# Recognition of a cold shock domain by a single-domain antibody

The target is a cold shock domain-containing protein from Actinomycetes, and the sequence used here may be one domain of it. Cold shock domains are small β-barrels, best known for binding single-stranded nucleic acids.

Target sequence: MTRGIVKFWKAEKGWGAISSAALPPGRDAFGHVSEVVATGYRTLEEGDEVEFDLVEQKQDSFDYVALDIRKL

The binder is a nanobody, which meets its target mainly through three loops, CDR1, CDR2 and CDR3. Residues in both chains are numbered sequentially from the first one shown, not by an antibody scheme.

Starting binder sequence: QVQLVETGGGLVQAGGSLRLSCATSGFTLDSNFDGWYRQAPGKERELVASIAPFGKTLYADSVKGRFTISRDNAKNTISLEMNSLKPDDTAVYYCNIDDSRSGEDDNWGQGTQVTVSS

Structure prediction before any mutation:
């Protein structure tokens, strides 16, 4: 499990970026609402602290994907 | 510099199908997040479908299983295939492209009317 902070979150489109000390400087993990683990309303906000499984996967401007994202 | 043109709207009977297309210019699609929204008279604009980095899709519950969003980077097009249309799908449909690096919504089309008759 990796810890990070939501850098920005596009609630209408269901995705955002998560920063973490576990990532190289200047690199963020991609987060999608389908990976957010919650009871009830699934969303995140800028500044939320989260735990997630980090996977290296390259596409677009992201090199990392966050899975099983849990708001702390 | 970025231009979005929606096509494919029209009048269709309930149970019918339409395919909307959004032609884009001024950038490449492989670095942007794309979505289709709709707005019916007297209602707020709502997300219909989005396609995010890594090919992740999101659909409104009212359209799941009936609509499919896709992206064709070679043609710079974003498409919405709409099947099993219902009168409640009647709305103006807008495509939207978002700059994934800035997080700002800055690119909308003019919209295309979809009318579903019973």
């Amino acid at each position: 499990m990796t810890r990070g902070i939501v850098k920005f979150w596009k609630a209408e489109k269901g995705w955002g970026a998560i920063s973490s000390a576990a990532l190289p400087p200047g690199r963020d993990a991609f987060g999608h609402v389908s990976e957010v683990v919650a009871t009830g309303y699934r969303t995140l906000e800028e500044g939320d602290e989260v735990e997630f499984d980090l996977v290296e996967q390259k596409q677009d401007s992201f090199d990392y994907v966050a899975l099983d994202i849990r708001k702390l | 510099q970025v231009q979005l043109v929606e096509t494919g709207g029209g009048l269709v009977q309930a149970g019918g199908s339409l395919r909307l297309s959004c032609a884009t210019s001024g950038f490449t699609l492989d670095s942007n997040f794309d979505g289709w929204y709709r707005q019916a008279p007297g209602k707020e604009r709502e997300l219909v479908a989005s396609i995010a980095p890594f090919g992740k899709t999101l659909y409104a519950d009212s359209v799941k299983g009936r609509f499919t969003i896709s992206r064709d980077n070679a043609k710079n097009t974003i498409s919405l295939e709409m099947n099993s249309l219902k009168p409640d799908d009647t709305a103006v449909y807008y495509c939207n492209i978002d700059d994934s690096r800035s997080g700002e919504d800055d690119n909308w089309g003019q919209g295309t009317q979809v009318t579903v008759s019973s």

The site on the target poses a mixed chemical problem. Aromatic residues W15, F30 and F62 offer greasy surface, with V65 close by. Around them lie the positive charges of K10 and K13, the negative charges of E12, E35 and D60, and the polar groups of Q57, Q59 and S61. A binder must cover the greasy part without stranding polar groups, and must place its own charges opposite the right partners.

Both the structures and the binding outcomes described here are computed, not measured in a laboratory. Each step below replaces one or more binder residues in the template, the best design so far.

Step 1. Binding of the target by this binder after G103Y, a replacement in CDR3, is predicted to deteriorate. It exchanges the smallest residue for a large aromatic one. Neither the template nor the variant has a reliably modelled placement on the target, so contacts cannot explain the loss. The template keeps G103.

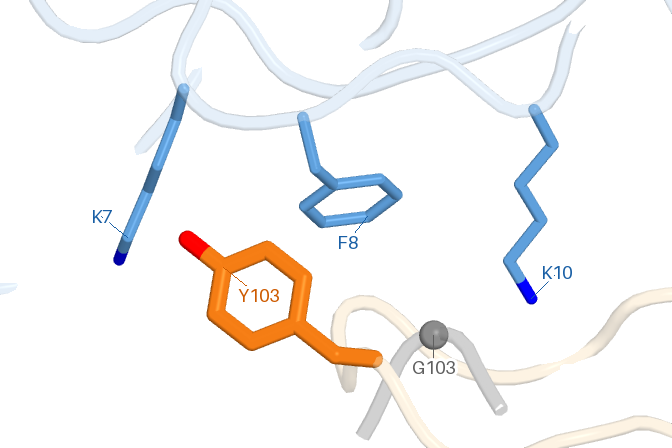
G103Y in CDR3, with the old side chain in gray, the new one in orange and target residues K7, F8 and K10 in blue. The close-ups each come from a single predicted structure, whose polar contacts are dashed; some don't hold up in repeat predictions, and the text doesn't count them.

Step 2. Against the target, N96Q, I97Y and S100G together make for a binder predicted to be essentially unchanged. All three lie in CDR3: one lengthens a polar side chain, one turns an aliphatic residue aromatic, and one removes a small hydroxyl-bearing side chain. With no dependable placement before or after, it is unknown whether the three effects are each small or cancel out. The template is retained.

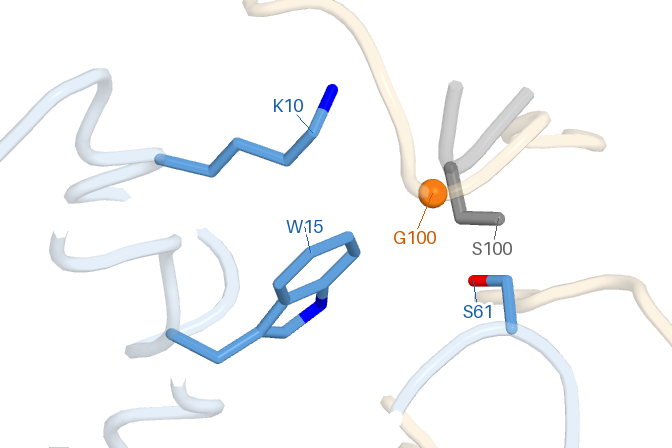
S100G in CDR3, shown with target residues K10, W15 and S61.

Step 3. Binding is evaluated for F54N and L58Y in CDR2 with G103R in CDR3, a combination predicted to hurt binding. F54N gives up an aromatic ring for a polar amide, L58Y adds a ring, and G103R adds bulk and positive charge. The interface is still not resolved by the model, so the loss cannot be assigned to any one of them. The template does not change.

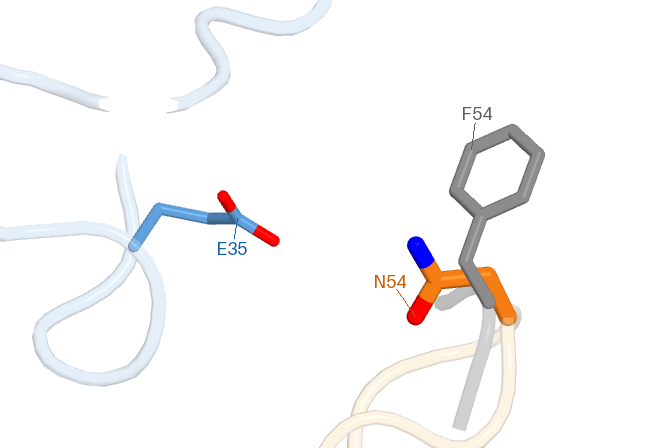
F54N in CDR2, with the old binder laid onto the new pose and target residue E35 drawn.

Step 4. The sequence containing D30G in CDR1 and F54N and T57I in CDR2 is predicted to bind the target more loosely. The set removes an acid, an aromatic ring and a hydroxyl group. F54N is again present in a weaker variant, but again in company, and the uncertain placement offers no explanation. The template stands.

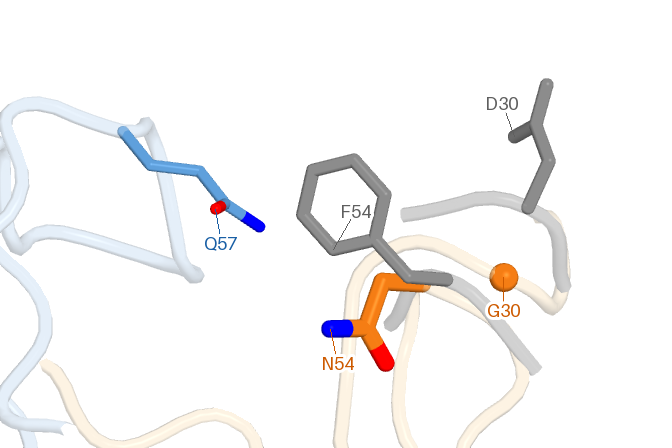
D30G and F54N, with the old binder laid onto the new pose and target residue Q57 drawn.

Step 5. The A52T, P53E, K56Y variant of the binder is predicted to gain affinity. All three replacements are in CDR2, and the model now places the loop with confidence. T52 rests against the target's F30. E53 reaches Q59 and S61, with hydrogen bonds to the S61 side chain and to the backbone of S61 and F62. Y56 lies against F30, H32 and E35 and hydrogen-bonds to E35. The gain probably reflects this mix of greasy and polar contacts, though the shares of the three cannot be separated. All three enter the template.

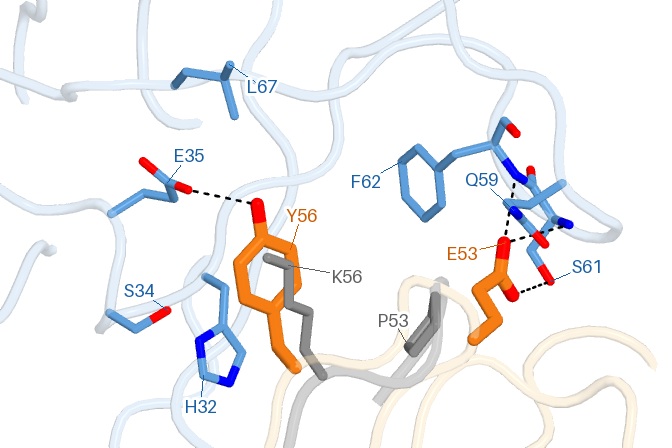
P53E and K56Y in CDR2, shown with target residues H32, S34, E35, Q59, S61, F62 and L67.

Step 6. Binding of the target by this binder after S50H is predicted to deteriorate severely. S50, at the start of CDR2, makes only marginal contact with the target's K13. Histidine is much larger, and the model no longer finds a dependable placement. A likely reason is that this spot tolerates little bulk. S50 stays in the template.

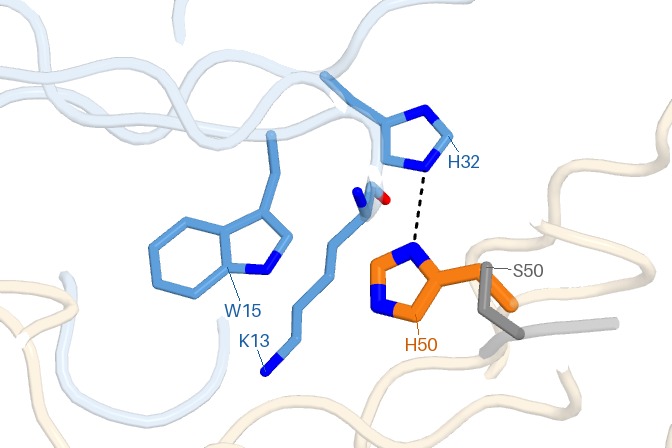
S50H in CDR2, shown with target residues K13, W15 and H32.

Step 7. Against the target, N32F in CDR1, F54Y in CDR2 and D98Q in CDR3 together make for a binder predicted to be worse. In the template, N32 contacts W15 and hydrogen-bonds to S61, whereas F32 only grazes D60. F54 covers F30, Q57, Q59, F62 and V65; Y54 keeps just the two glutamines, hydrogen-bonding to Q57 and, through its backbone, to Q59. D98 forms salt bridges with K10 and K13; the uncharged Q98 keeps a hydrogen bond to K13 and contact with W15. Nearby, E53 trades its hydrogen bonds with S61 for others at D60. Lost greasy contact and lost charge pairing may both contribute, but the set does not separate them. The template is unaltered.

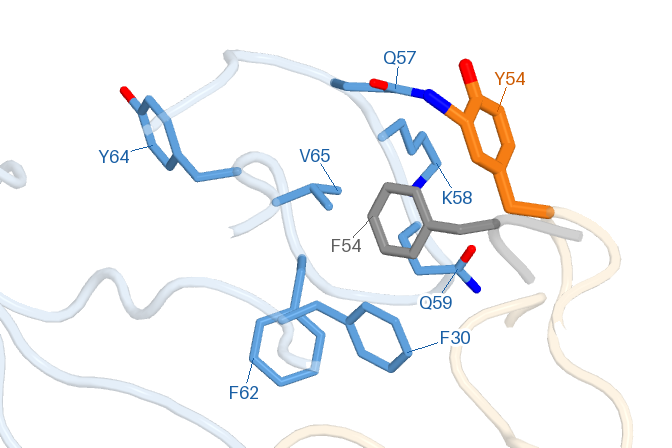
F54Y in CDR2, shown with target residues F30, Q57, K58, Q59, F62, Y64 and V65.

Step 8. Binding is evaluated for S31F and F33R in CDR1 with D98N in CDR3, a set predicted to hurt binding badly. In the template S31 scarcely meets S61, F33 lies against K13 and W15, and D98 pairs with K10 and K13. The set puts a positive arginine where a neutral ring faced K13, and removes the acid that balanced the lysines. Charge is therefore a plausible cause, but the variant has no trustworthy placement and the three effects remain entangled. The template keeps its residues.

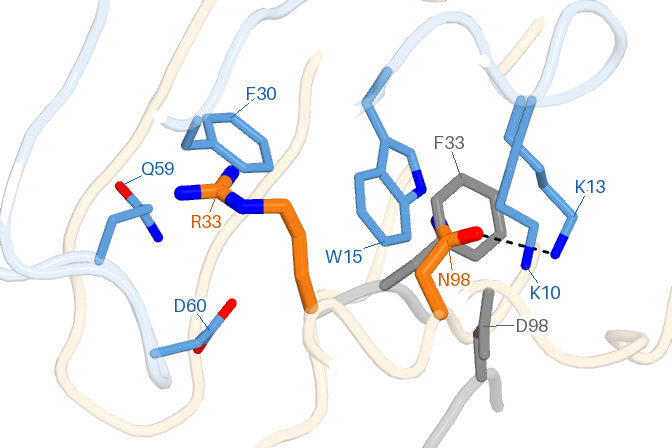
F33R and D98N, shown with target residues K10, K13, W15, F30, Q59 and D60.

Step 9. The sequence containing N32I in CDR1, F54N in CDR2 and R101A in CDR3 is predicted to bind the target more loosely. I32 does well by contacts, touching W15, D60 and F62. N54 hydrogen-bonds to Q59 and to the backbone of K58, but abandons F30, F62 and V65. R101 had no lasting contact to lose, and A101 just brushes F8. E53 again shifts from S61 towards D60. The lost greasy contact at position 54 may outweigh the new hydrogen bonds, though no single replacement can be blamed. The template is kept.

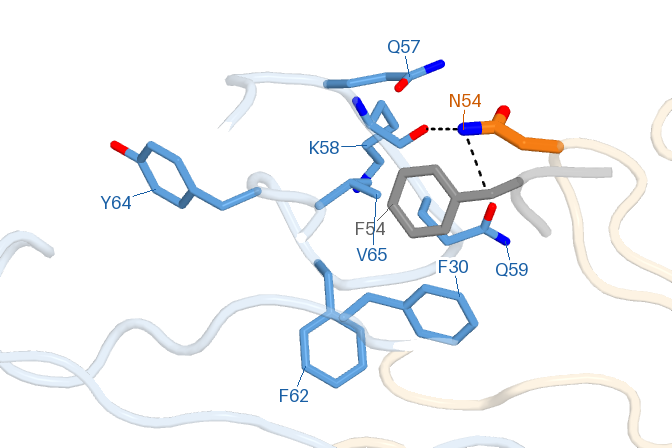
F54N in CDR2, shown with target residues F30, Q57, K58, Q59, F62, Y64 and V65.

Step 10. The Y56T variant of the binder is predicted to lose affinity, and by a wide margin. Y56, in CDR2, covers F30, H32 and E35 on the target and hydrogen-bonds to E35. Threonine keeps a hydroxyl group but has no ring and is much shorter, so it probably cannot fill the same role. The variant has no settled placement. Y56 remains in the template.

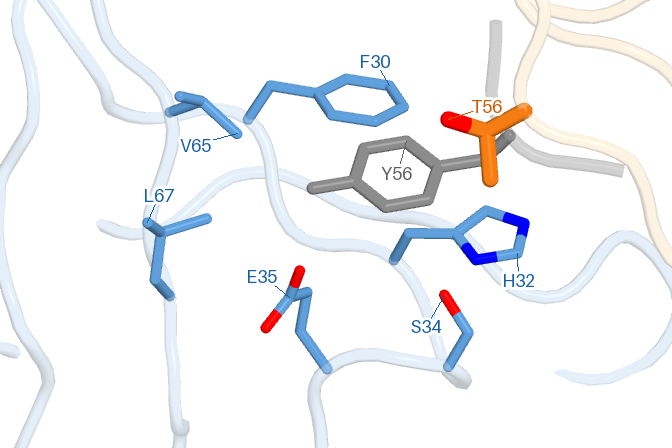
Y56T in CDR2, with the variant laid onto the earlier design's pose and target residues F30, H32, S34, E35, V65 and L67 drawn.

Step 11. Binding of the target by this binder after F33L is predicted to deteriorate sharply. F33, in CDR1, lies against K13 and W15. Leucine is also greasy but is not aromatic, and the confident placement disappears. This suggests that the ring itself matters beside the target's tryptophan and lysine. The template retains F33.

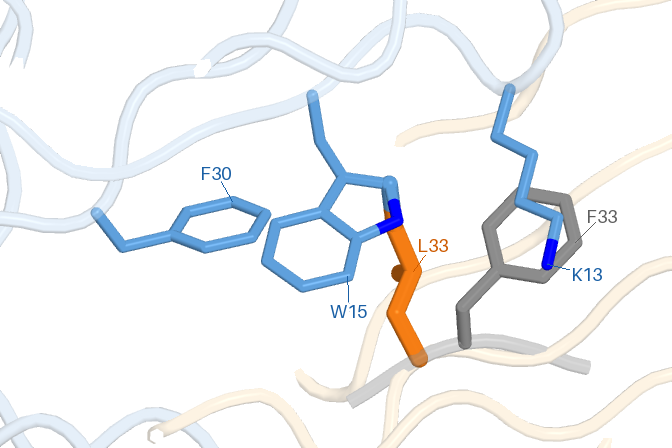
F33L in CDR1, shown with target residues K13, W15 and F30.

Step 12. Against the target, D30H makes for a binder predicted to be much worse. D30, in CDR1, sits against D60, an acid beside an acid, so removing its charge could have seemed favorable. The prediction goes the other way, and the known contacts do not say why, since H30 has no reliable placement. D30 stays.

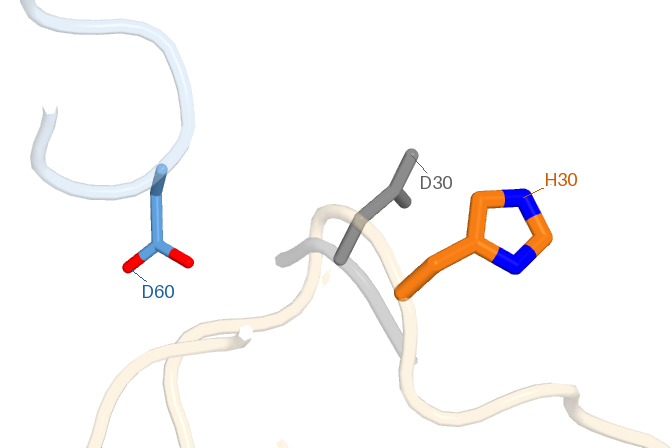
D30H in CDR1, shown with target residue D60.

Step 13. Binding is evaluated for S50D in CDR2, which is predicted to hurt binding. An acid near the target's K13 might be expected to attract it, yet the modelled interface becomes uncertain. As with histidine at this position, the added size is a possible cause. The template still carries S50.

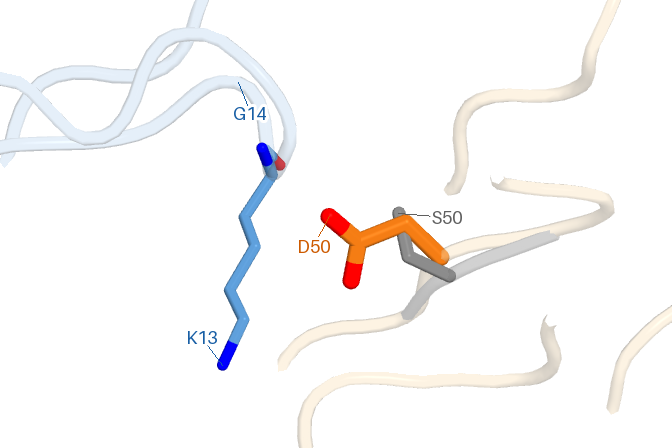
S50D in CDR2, with the variant laid onto the earlier design's pose and target residues K13 and G14 drawn.

Step 14. The sequence containing S100A is predicted to bind the target more tightly. S100, in CDR3, has no lasting contact with the target; A100 lightly touches F8, W15, S61 and F62. The backbone of S31 also gains a hydrogen bond to S61. Losing a polar hydroxyl group next to largely aromatic surface may be what helps. A100 joins the template.

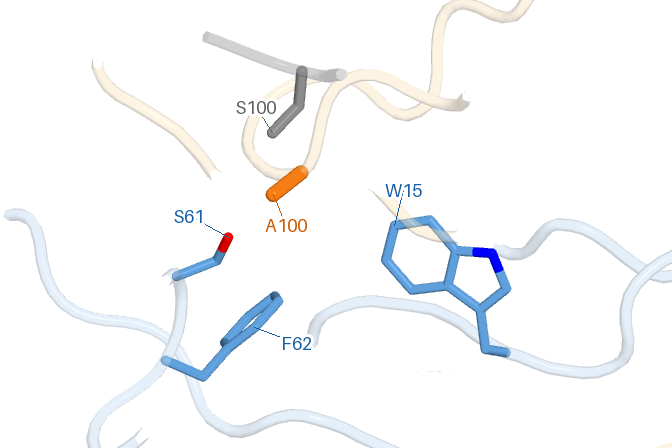
S100A in CDR3, with the old binder laid onto the new pose and target residues W15, S61 and F62 drawn.

Step 15. The F54Y variant of the binder is predicted to lose a great deal of affinity. F54, in CDR2, covers F30, Q57, Q59, F62 and V65. Tyrosine differs only by a hydroxyl group, yet the confident placement is gone. That polar group is probably unwelcome against the greasy part of this surface. The template keeps F54.

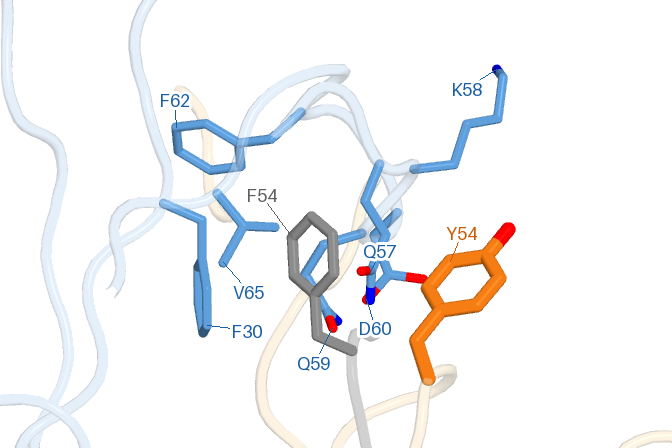
F54Y in CDR2, shown with target residues F30, Q57, K58, Q59, D60, F62 and V65.

Step 16. Binding of the target by this binder after N32V is predicted to improve. In the current template N32, in CDR1, hardly meets S61. V32 instead lies against W15, F30 and F62, a greasy side chain on aromatic surface, which is the likely source of the gain. Around it, the backbone of D30 takes up a hydrogen bond to S61 as that of S31 gives one up, D98 gains a salt bridge with K10, and Y37 loses contact with E12 and K13. V32 enters the template.

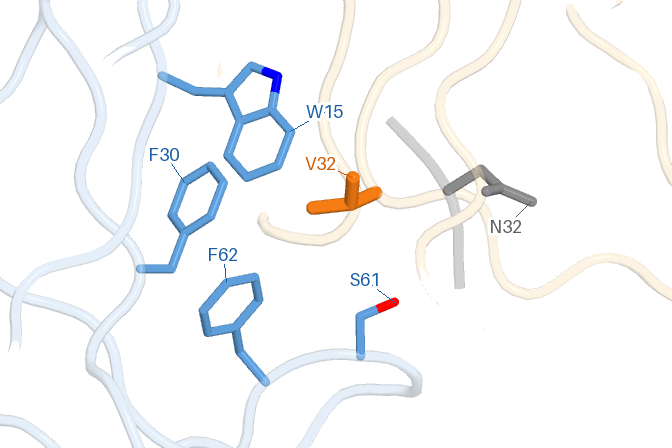
N32V in CDR1, shown with target residues W15, F30, S61 and F62.

Step 17. Against the target, L29H makes for a binder predicted to be worse. L29, in CDR1, has no lasting contact, while H29 lightly touches D60 and S61. Hydrogen bonds also appear from N96 to K13 and from the backbone of G103 to K10. By contacts alone this should be no loss, so they leave the result unexplained. L29 stays in the template.

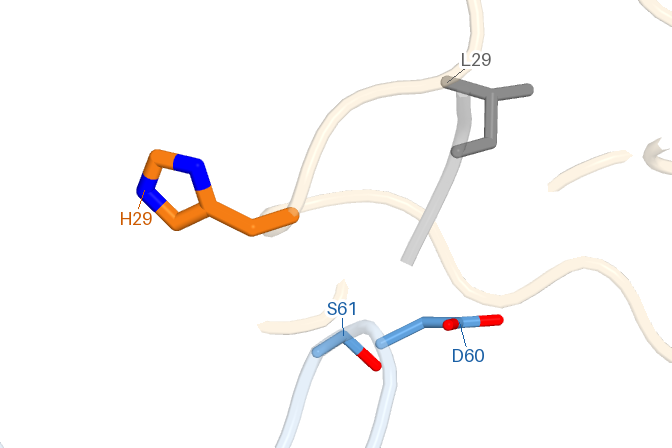
L29H in CDR1, with the old binder laid onto the new pose and target residues D60 and S61 drawn.

Step 18. Binding is evaluated for T52A in CDR2, which is predicted to hurt binding greatly. T52 rests firmly against F30; the smaller A52 only skims F30 and H32. New hydrogen bonds from E53 to the backbone of D60, from N96 to K13 and from the backbone of G103 to K10 do not make up for it. The lost bulk against F30 is the likeliest reason. T52 is kept.

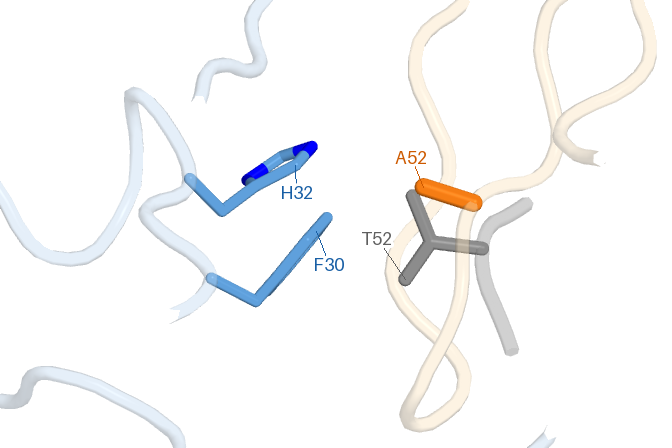
T52A in CDR2, shown with target residues F30 and H32.

The best design overall is the template that results from these steps. It carries A52T, P53E, K56Y, S100A and N32V, and is predicted to bind far better than the starting binder.

Final binder sequence: QVQLVETGGGLVQAGGSLRLSCATSGFTLDSVFDGWYRQAPGKERELVASITEFGYTLYADSVKGRFTISRDNAKNTISLEMNSLKPDDTAVYYCNIDDARSGEDDNWGQGTQVTVSS

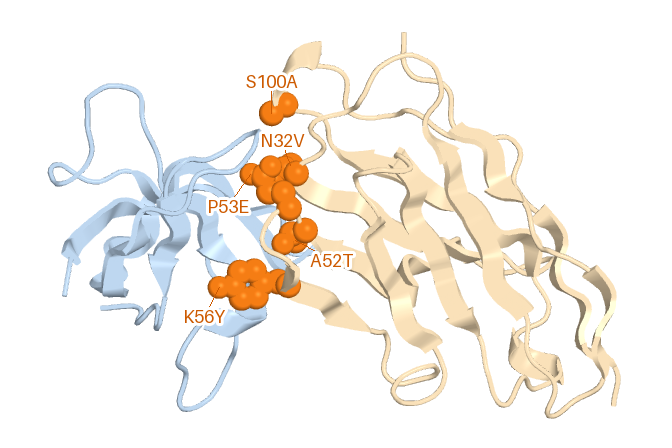
The whole final complex, with the target in pale blue, the binder in pale orange and the side chains that differ from the start as orange spheres.

What this target wants from a binder, as far as the predictions go, is an aromatic and greasy core edged with well-placed polar groups. At position 33 they favor phenylalanine against the target's W15 and K13, since even leucine costs heavily. At position 54 they favor phenylalanine over F30, F62 and V65: tyrosine alone is far worse, and asparagine appears only in weaker combinations. Position 56 calls for tyrosine, which joins ring contact to a hydrogen bond with E35. Position 32 favors valine; isoleucine and phenylalanine were tried only within losing sets, so they are not excluded.

Smaller contacts count too. Threonine at 52 is favored over alanine for its contact with F30. E53 bonds to S61 and F62, but its own contribution was never isolated. D98 pairs with K10 and K13, and both sets that neutralize it are weaker, which supports an acid there without proving it. D30 is best left alone, although its closeness to D60 gives no clear reason.

The predictions advise against bulk at position 50, where histidine and aspartate both fail, and against tyrosine at 103. They favor a small, nonpolar alanine at 100. Above all, they warn against trading greasy contact with the aromatic surface for extra hydrogen bonds, and against judging a replacement by its number of new contacts.